Designing a Minibinder for an Antibiotic Biosynthesis Monooxygenase

The surface covered by this binder is a patch of β-strands and neighbouring loops on an antibiotic biosynthesis monooxygenase from an Anaerolineae bacterium. The binder is a 74-residue miniprotein. All structures and outcomes described here are computed, and none has been confirmed by experiment.

Target sequence: MIVIHVVVSIKPEYQAEFVSQEQKFMAAAQQMAGCRSFSLYKDVHQENTFAIYETWETSADFENYQQSDLFSQYRQSIGPMLMGEPTSNYYNAAPLTN

Starting binder sequence: SRSNRPVLQSVEVEVDGKPVRVIFVLQPDGRVKVFTNDPKAGRVAEFLAREAEERGIEDDDLADLAERLREAFR

Structure prediction before any mutation:
């Protein structure tokens, strides 16, 4: 299982629009083959900073998503809202059981 | 030890009868970022994260931080 963790900072004037558009985008992305989860979380300390948390069955599924028109159109729509470059980290993950 | 890349730990807790995800990210510089959409879980997780930073958290300690959060909401 592949975990993608993307941290984005959003211009204050776009915060509500970003959340609204991201929720619609996530609903569409969750329908893509191999997508196990796709969620938005707030940084509890930094205003206007969010984490996009994605899990995919395989790296190939994630690569197919990155090549999709859905992803391309999404990047174009949110690009003007960003306060700098997003940071992305990729992980191989196993369940934590305690 | 602490890697030169962020280390992530995800945990689910129950807050007021519903599942809430909290994500801890240990930065290479020893800071712990906390992400969640629930204000109650966020306040407790932030407190635990700051306490862990004061003790000098390392990669292997991140699972213990997540378990402490689970204990707080048990």

The binder's third strand pairs with the target through backbone hydrogen bonds, from Val34 to target Val44 and from Thr36 to target Lys42. Side chains from its first two strands lie against the target's sheet, around His5, Tyr41, Tyr53 and Tyr91. Each round mutates the current lead, the best design so far, and is judged against it. Mutations always refer to the binder.

Round 1. Ala63Pro leaves the design an equally good binder in the prediction. Ala63, in the second helix, only grazes target Leu96, and proline makes no lasting contact. Proline often disturbs a helix, but no cost shows at this interface. The starting design remains the current lead.

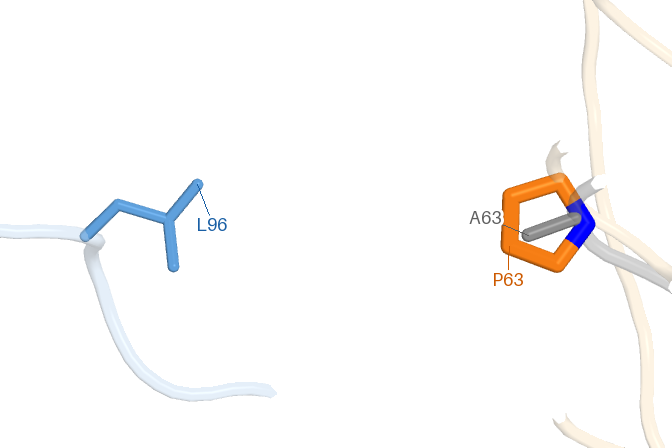
Ala63Pro near target Leu96, with the old side chain in gray, the new one in orange and target residues in blue. The close-ups each come from a single predicted structure, whose polar contacts are dashed; the text goes by what most predictions agree on, which may be fewer bonds.

Round 2. If Pro6His and Val34Met are introduced, binding is predicted to weaken. Pro6, in the loop before the first strand, rests on target Asn89 and makes a backbone hydrogen bond to target Tyr91; histidine keeps neither. Met34 preserves both the strand pairing and the packing with target Val44. Elsewhere, binder Val7 reaches target Tyr91, Glu46 moves from target Val44 to His45, and Asn37 loses its hydrogen bond to target Lys42. The loss at position 6 is a plausible cause, though the pair cannot be separated. Both are discarded.

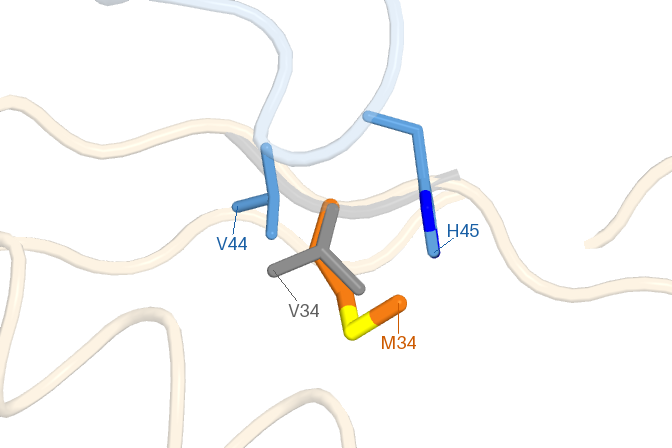
Val34Met beside target Val44 and His45.

Round 3. Due to Val34Asp and Glu46Val, the predicted interaction is severely undermined, and the binder has no reliable placement on the target. Both original residues lean on target Val44, one from the third strand and one from the first helix. Aspartate is a poor strand former and brings charge to a hydrophobic contact, which makes it a suspect, but the helix mutation may contribute. The current lead stands.

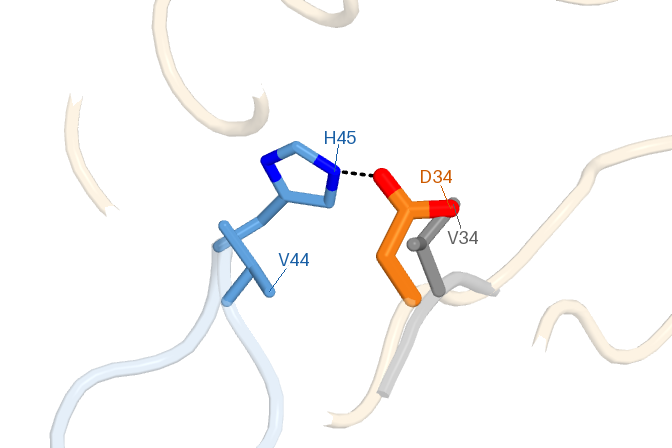
Val34Asp with target Val44 and His45.

Round 4. Arg70Glu leaves predicted binding about as strong as before. Neither side chain at this position in the second helix holds a contact with the target, which probably explains why even a charge reversal passes unnoticed. The mutation is not kept.

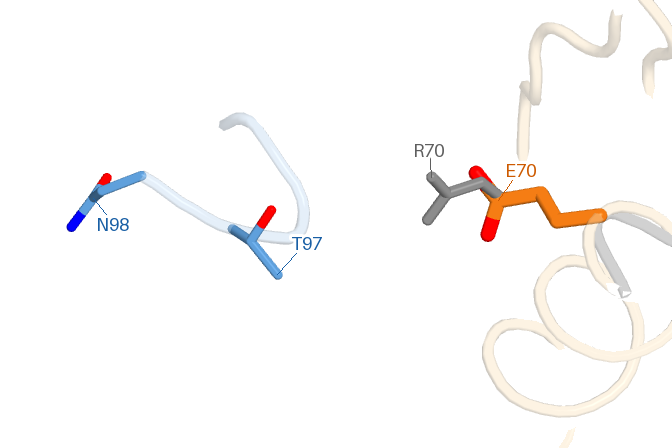
Arg70Glu near target Thr97 and Asn98.

Round 5. If Asn37Arg is introduced, binding is expected to weaken sharply. Asn37, in the loop just after the third strand, hydrogen-bonds to the backbone of target Leu40 and Lys42 and lies against Tyr41. With arginine, no dependable complex is predicted. A short amide can both donate and accept hydrogen bonds close to the main chain, a fit that the long, charged arginine probably cannot reproduce. Asn37 stays.

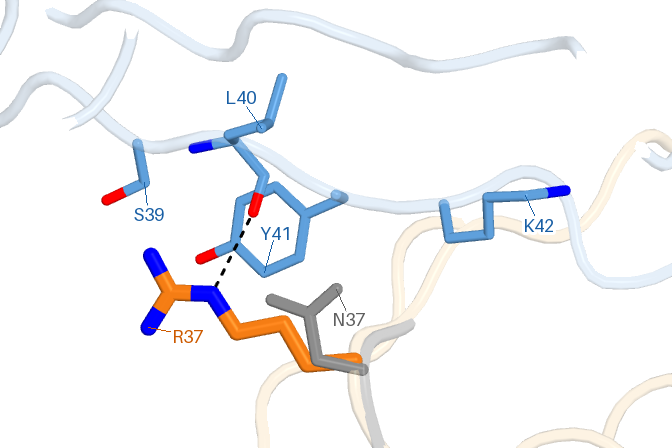
Asn37Arg beside target Ser39, Leu40, Tyr41 and Lys42.

Round 6. After Arg74Lys, the modelled interaction is essentially undisturbed. This is the binder's last residue, and the exchange preserves a positive charge at a position that stays clear of the target in both forms. The current lead is unchanged.

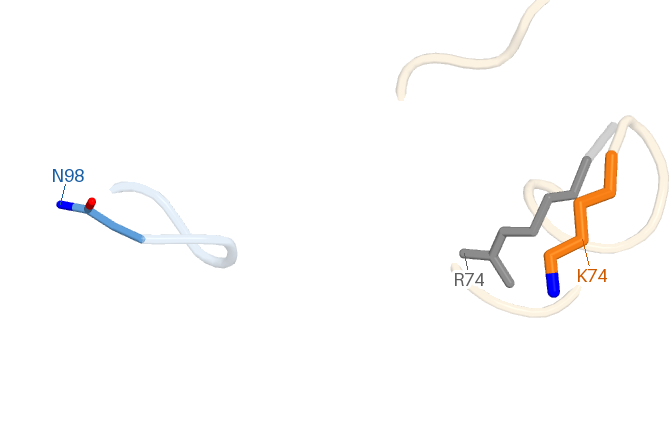
Arg74Lys near target Asn98.

Round 7. Thr36Tyr leaves the design a much weaker predicted binder, with no well-defined position on the target. Thr36 pairs with target Lys42 through its backbone, which tyrosine could in principle do too, so the contact alone does not explain the result. The side chain may matter through its fit beside the paired strands, and a large ring is a drastic departure from a small, branched alcohol. The mutation is dropped.

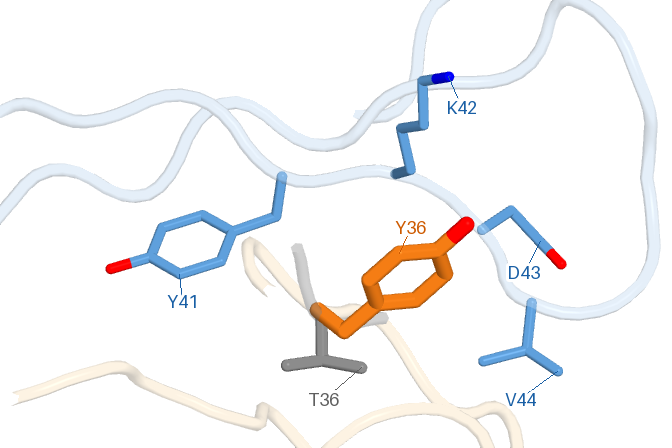
Thr36Tyr alongside target Tyr41, Lys42, Asp43 and Val44.

Round 8. If Pro6Phe and Thr36Asn are introduced, predicted binding falls steeply, and the placement of the binder becomes uncertain. The pair alters both the loop that holds target Asn89 and Tyr91 and the strand residue that pairs with target Lys42. Phenylalanine lacks proline's backbone constraint, and asparagine favors strands less than threonine does, so either could be responsible. Neither is retained.

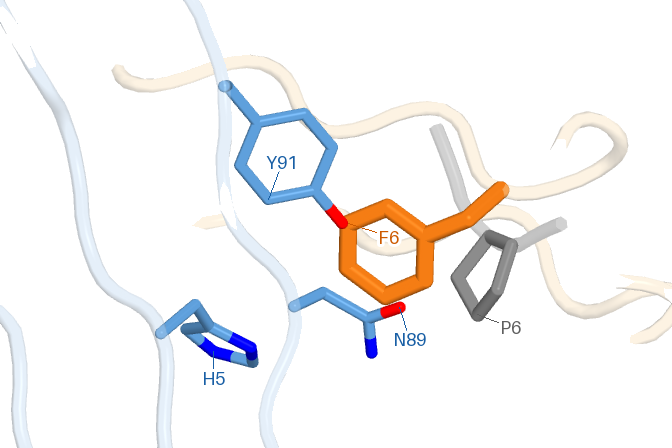
Pro6Phe, laid onto the earlier design's pose, with target His5, Asn89 and Tyr91.

Round 9. Due to Phe35Leu and Glu46Phe, the computed interaction is badly undermined, and no trustworthy complex emerges. Phe35, in the third strand, nestles among target His5, Val7, Lys42, Asp43, Phe50 and Ala51. Leucine is hydrophobic too, but may not fill the space that the broad, flat ring occupies. The bulky replacement for Glu46, next to target Val44, could also interfere. Both are set aside.

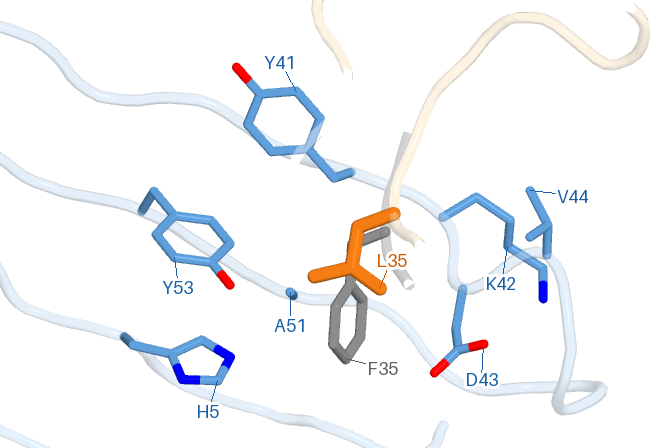
Phe35Leu among target His5, Tyr41, Lys42, Asp43, Val44, Ala51 and Tyr53.

Round 10. Asn4Ser and Glu46Ala leave the design a stronger predicted binder. Position 4, in the opening loop, has no stable contact before or after. Glu46 packs against target Val44, whereas alanine only brushes Val44 and His45. Added contact therefore does not explain the gain. Alanine may help by favoring the helix or by removing a charge near a nonpolar side chain, but its share cannot be separated from that of serine. This double mutant becomes the current lead.

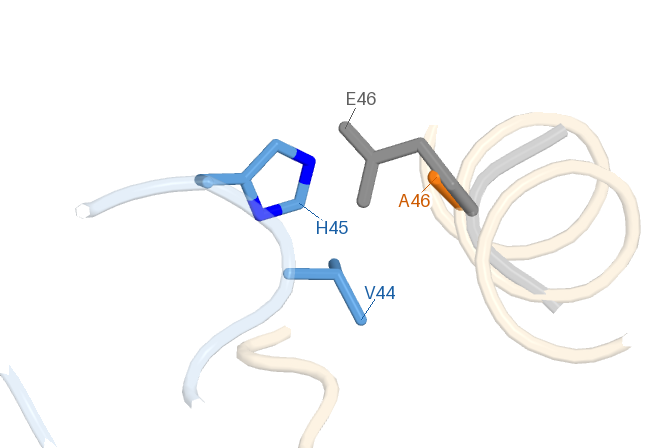
Glu46Ala beside target Val44 and His45.

Round 11. If Lys33Asp is introduced, binding is expected to stay about the same. Lys33, in the third strand, sits just within reach of target Asp43 and Gln46, and aspartate loses this faint contact. A lysine near an aspartate might look valuable, but the tolerated charge reversal suggests that it contributes little. The current lead keeps Lys33.

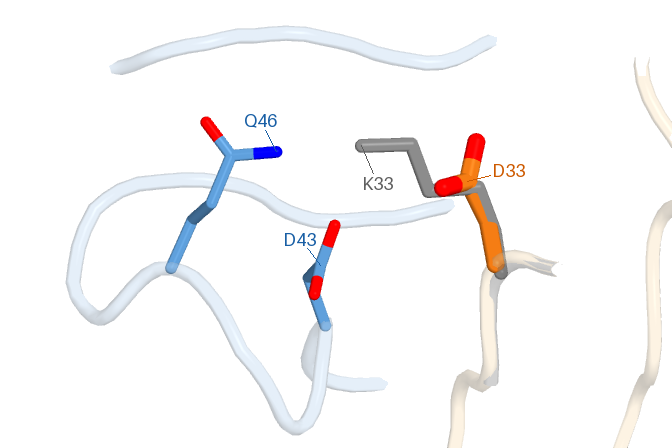
Lys33Asp near target Asp43 and Gln46.

Round 12. Due to Phe35Asn and Asn37Met, the predicted interaction is heavily undermined, leaving no credible binding arrangement. A small polar group replaces the ring lodged near target Val7, Phe50 and Ala51, while a nonpolar chain replaces the amide that bonds to the backbone of target Leu40 and Lys42. Each seems mismatched to its surroundings, though their separate costs are unknown. The pair is discarded.

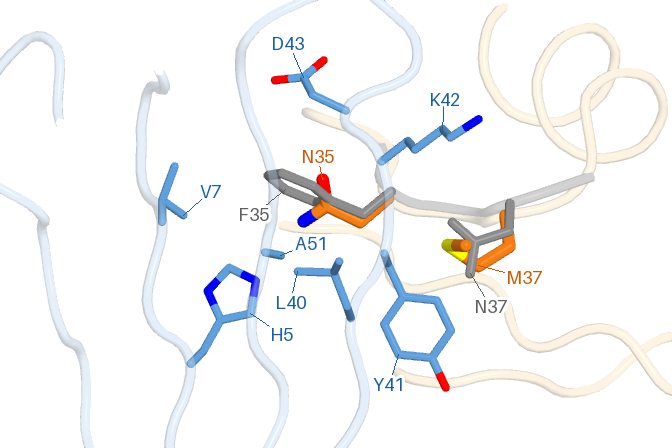
Phe35Asn and Asn37Met, laid onto the earlier design's pose, with target His5, Val7, Leu40, Tyr41, Lys42, Asp43 and Ala51.

Round 13. Ile23Val leaves the design a weaker binder in the model. From the second strand, Ile23 touches both target Tyr41 and Tyr53. Valine, one carbon smaller, reaches only Tyr53. Since both residues are hydrophobic and suit a strand, the lost reach is the likely explanation. Ile23 stays.

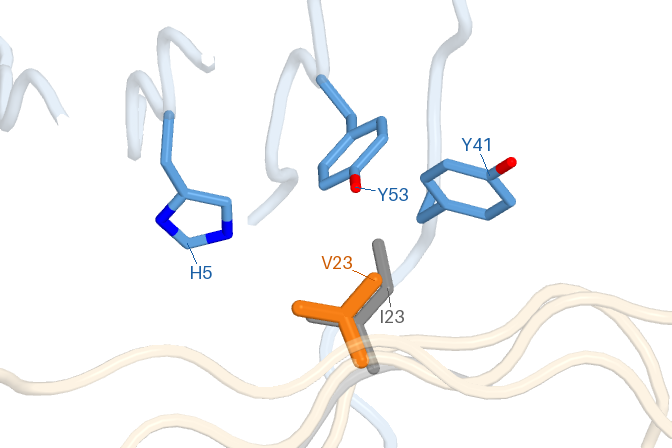
Ile23Val with target His5, Tyr41 and Tyr53.

Round 14. If Pro6Ile is introduced, binding is predicted to weaken. Isoleucine still rests against target Asn89, but the backbone hydrogen bond to target Tyr91 disappears, as it does with histidine in round 2. This single mutation suggests that proline does more than supply nonpolar surface: its ring may hold the loop in the shape that the bond requires. Pro6 is retained.

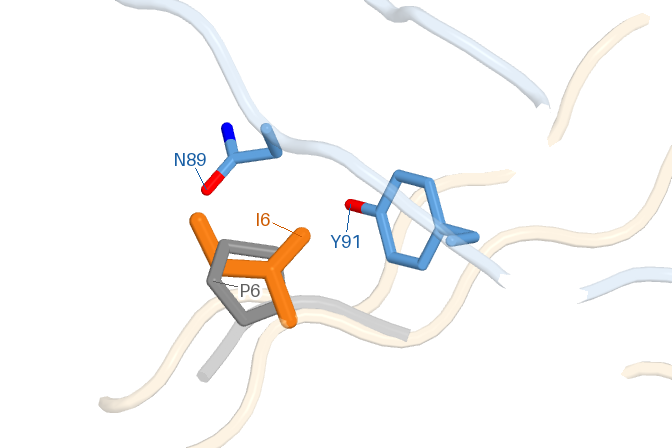
Pro6Ile beside target Asn89 and Tyr91.

Round 15. Due to Gln9Val, the predicted interaction is reinforced. Gln9, in the first strand, touches target Leu96 in the starting design but has no firm contact in the current lead. Valine packs against that leucine, and target Tyr53 now meets binder Ser10 instead of Leu8. A branched, hydrophobic side chain suits both a strand and a leucine partner, which plausibly accounts for the gain. The mutation joins the current lead.

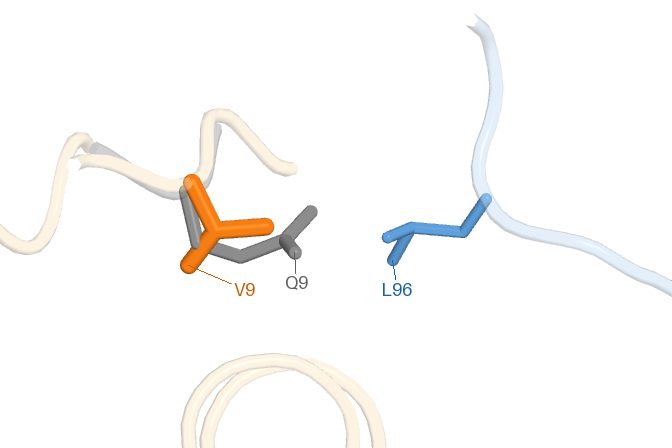
Gln9Val next to target Leu96.

Round 16. Pro6Val and Asn37Gln leave the design a far weaker predicted binder. Valine loses the hold on target Asn89 and Tyr91. Glutamine keeps the hydrogen bond to target Leu40 and the packing on Tyr41, but misses Lys42, suggesting that the amide's reach matters. Binder Phe35 also slips away from target Val7. New contacts, from binder Val7 to target Tyr91 and a salt bridge from Lys33 to target Asp43, do not compensate. Neither mutation is carried forward.

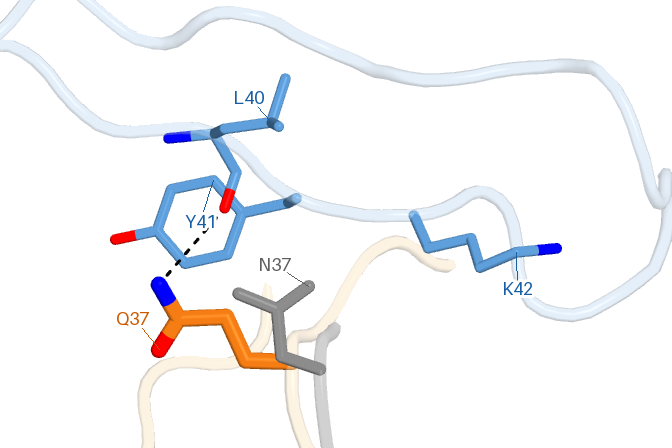
Asn37Gln with target Leu40, Tyr41 and Lys42.

Round 17. If Arg21Ser and Lys33Ser are introduced, binding is expected to weaken greatly. In the current lead, Arg21 stretches from the second strand across target Tyr41 and Tyr53, while serine touches only Tyr41. Ser33 gives up a marginal contact with target Gln46, and binder Phe35 loses contact with target His5. Because position 33 tolerates aspartate in round 11, shortening Arg21 is the likelier cause, although it is not tested alone. The current lead stands.

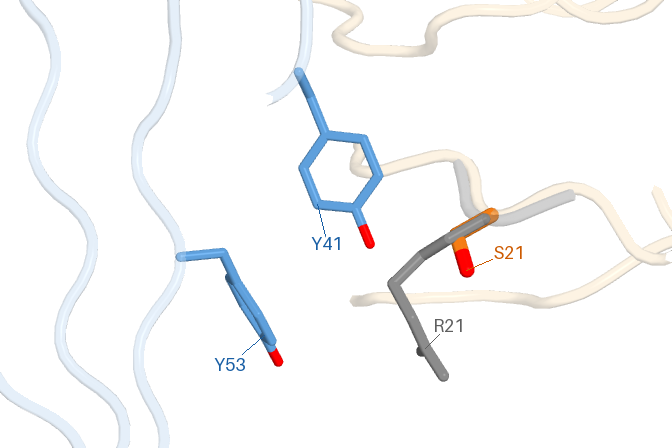
Arg21Ser beside target Tyr41 and Tyr53.

Round 18. Due to Leu8Phe and Thr36Val, the modelled interaction is severely undermined, and the binder cannot be placed with confidence. Leu8, in the first strand, fits against target His5 and Tyr91, where a rigid ring may crowd them. Valine keeps the shape of Thr36, opposite target Lys42, but lacks its hydroxyl. All the replacements tried for Thr36 lose that group, which hints at a role for it, yet Leu8Phe could equally explain this result. Both are dropped.

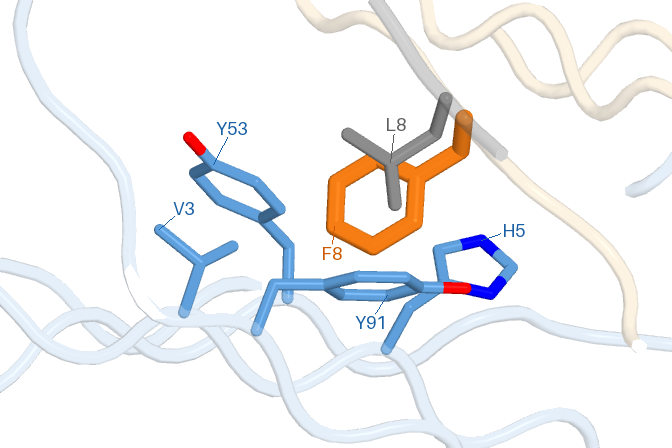
Leu8Phe among target Val3, His5, Tyr53 and Tyr91.

The best design overall is the one from round 15, carrying Asn4Ser, Gln9Val and Glu46Ala. It is predicted to bind far better than the starting design, and its interface is modelled with confidence.

Final binder sequence: SRSSRPVLVSVEVEVDGKPVRVIFVLQPDGRVKVFTNDPKAGRVAAFLAREAEERGIEDDDLADLAERLREAFR

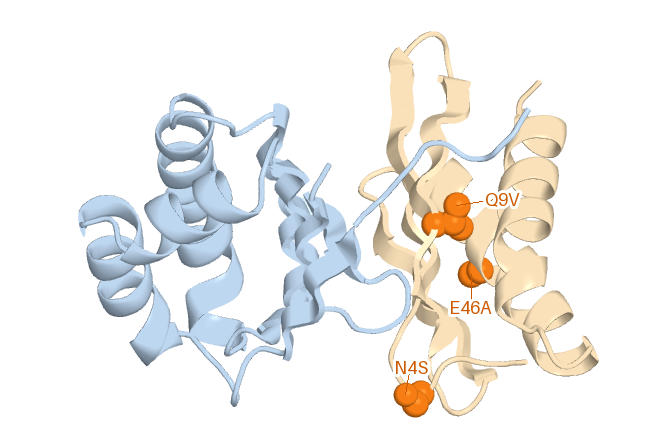
The final complex, with the target in pale blue, the binder in pale orange and side chains that differ from the start as orange spheres.

For this target, the predictions favor a binder strand that pairs with target Lys42 and Val44, built here from Val34, Phe35, Thr36 and Asn37. They favor threonine at 36 and a short amide at 37 to meet the backbone of target Leu40 and Lys42. An aromatic ring at 35 appears to suit the hollow around target His5, Val7, Phe50 and Ala51, although it is only ever replaced alongside another mutation.

Around this core, the predictions favor side chains long enough to span target Tyr41 and Tyr53, as Arg21 and Ile23 do. They also favor proline at 6 for target Asn89 and Tyr91, and valine at 9 for target Leu96. Leu8 covers target His5 and Tyr91, and alanine at 46 is favored in combination with Ser4. The changes to avoid are bulky side chains at 36 or 37, shorter ones at 23 and probably 21, replacement of Pro6, and possibly a negative charge at 34. The substitutions tried alone at the peripheral positions 33, 63, 70 and 74 make little difference to predicted binding.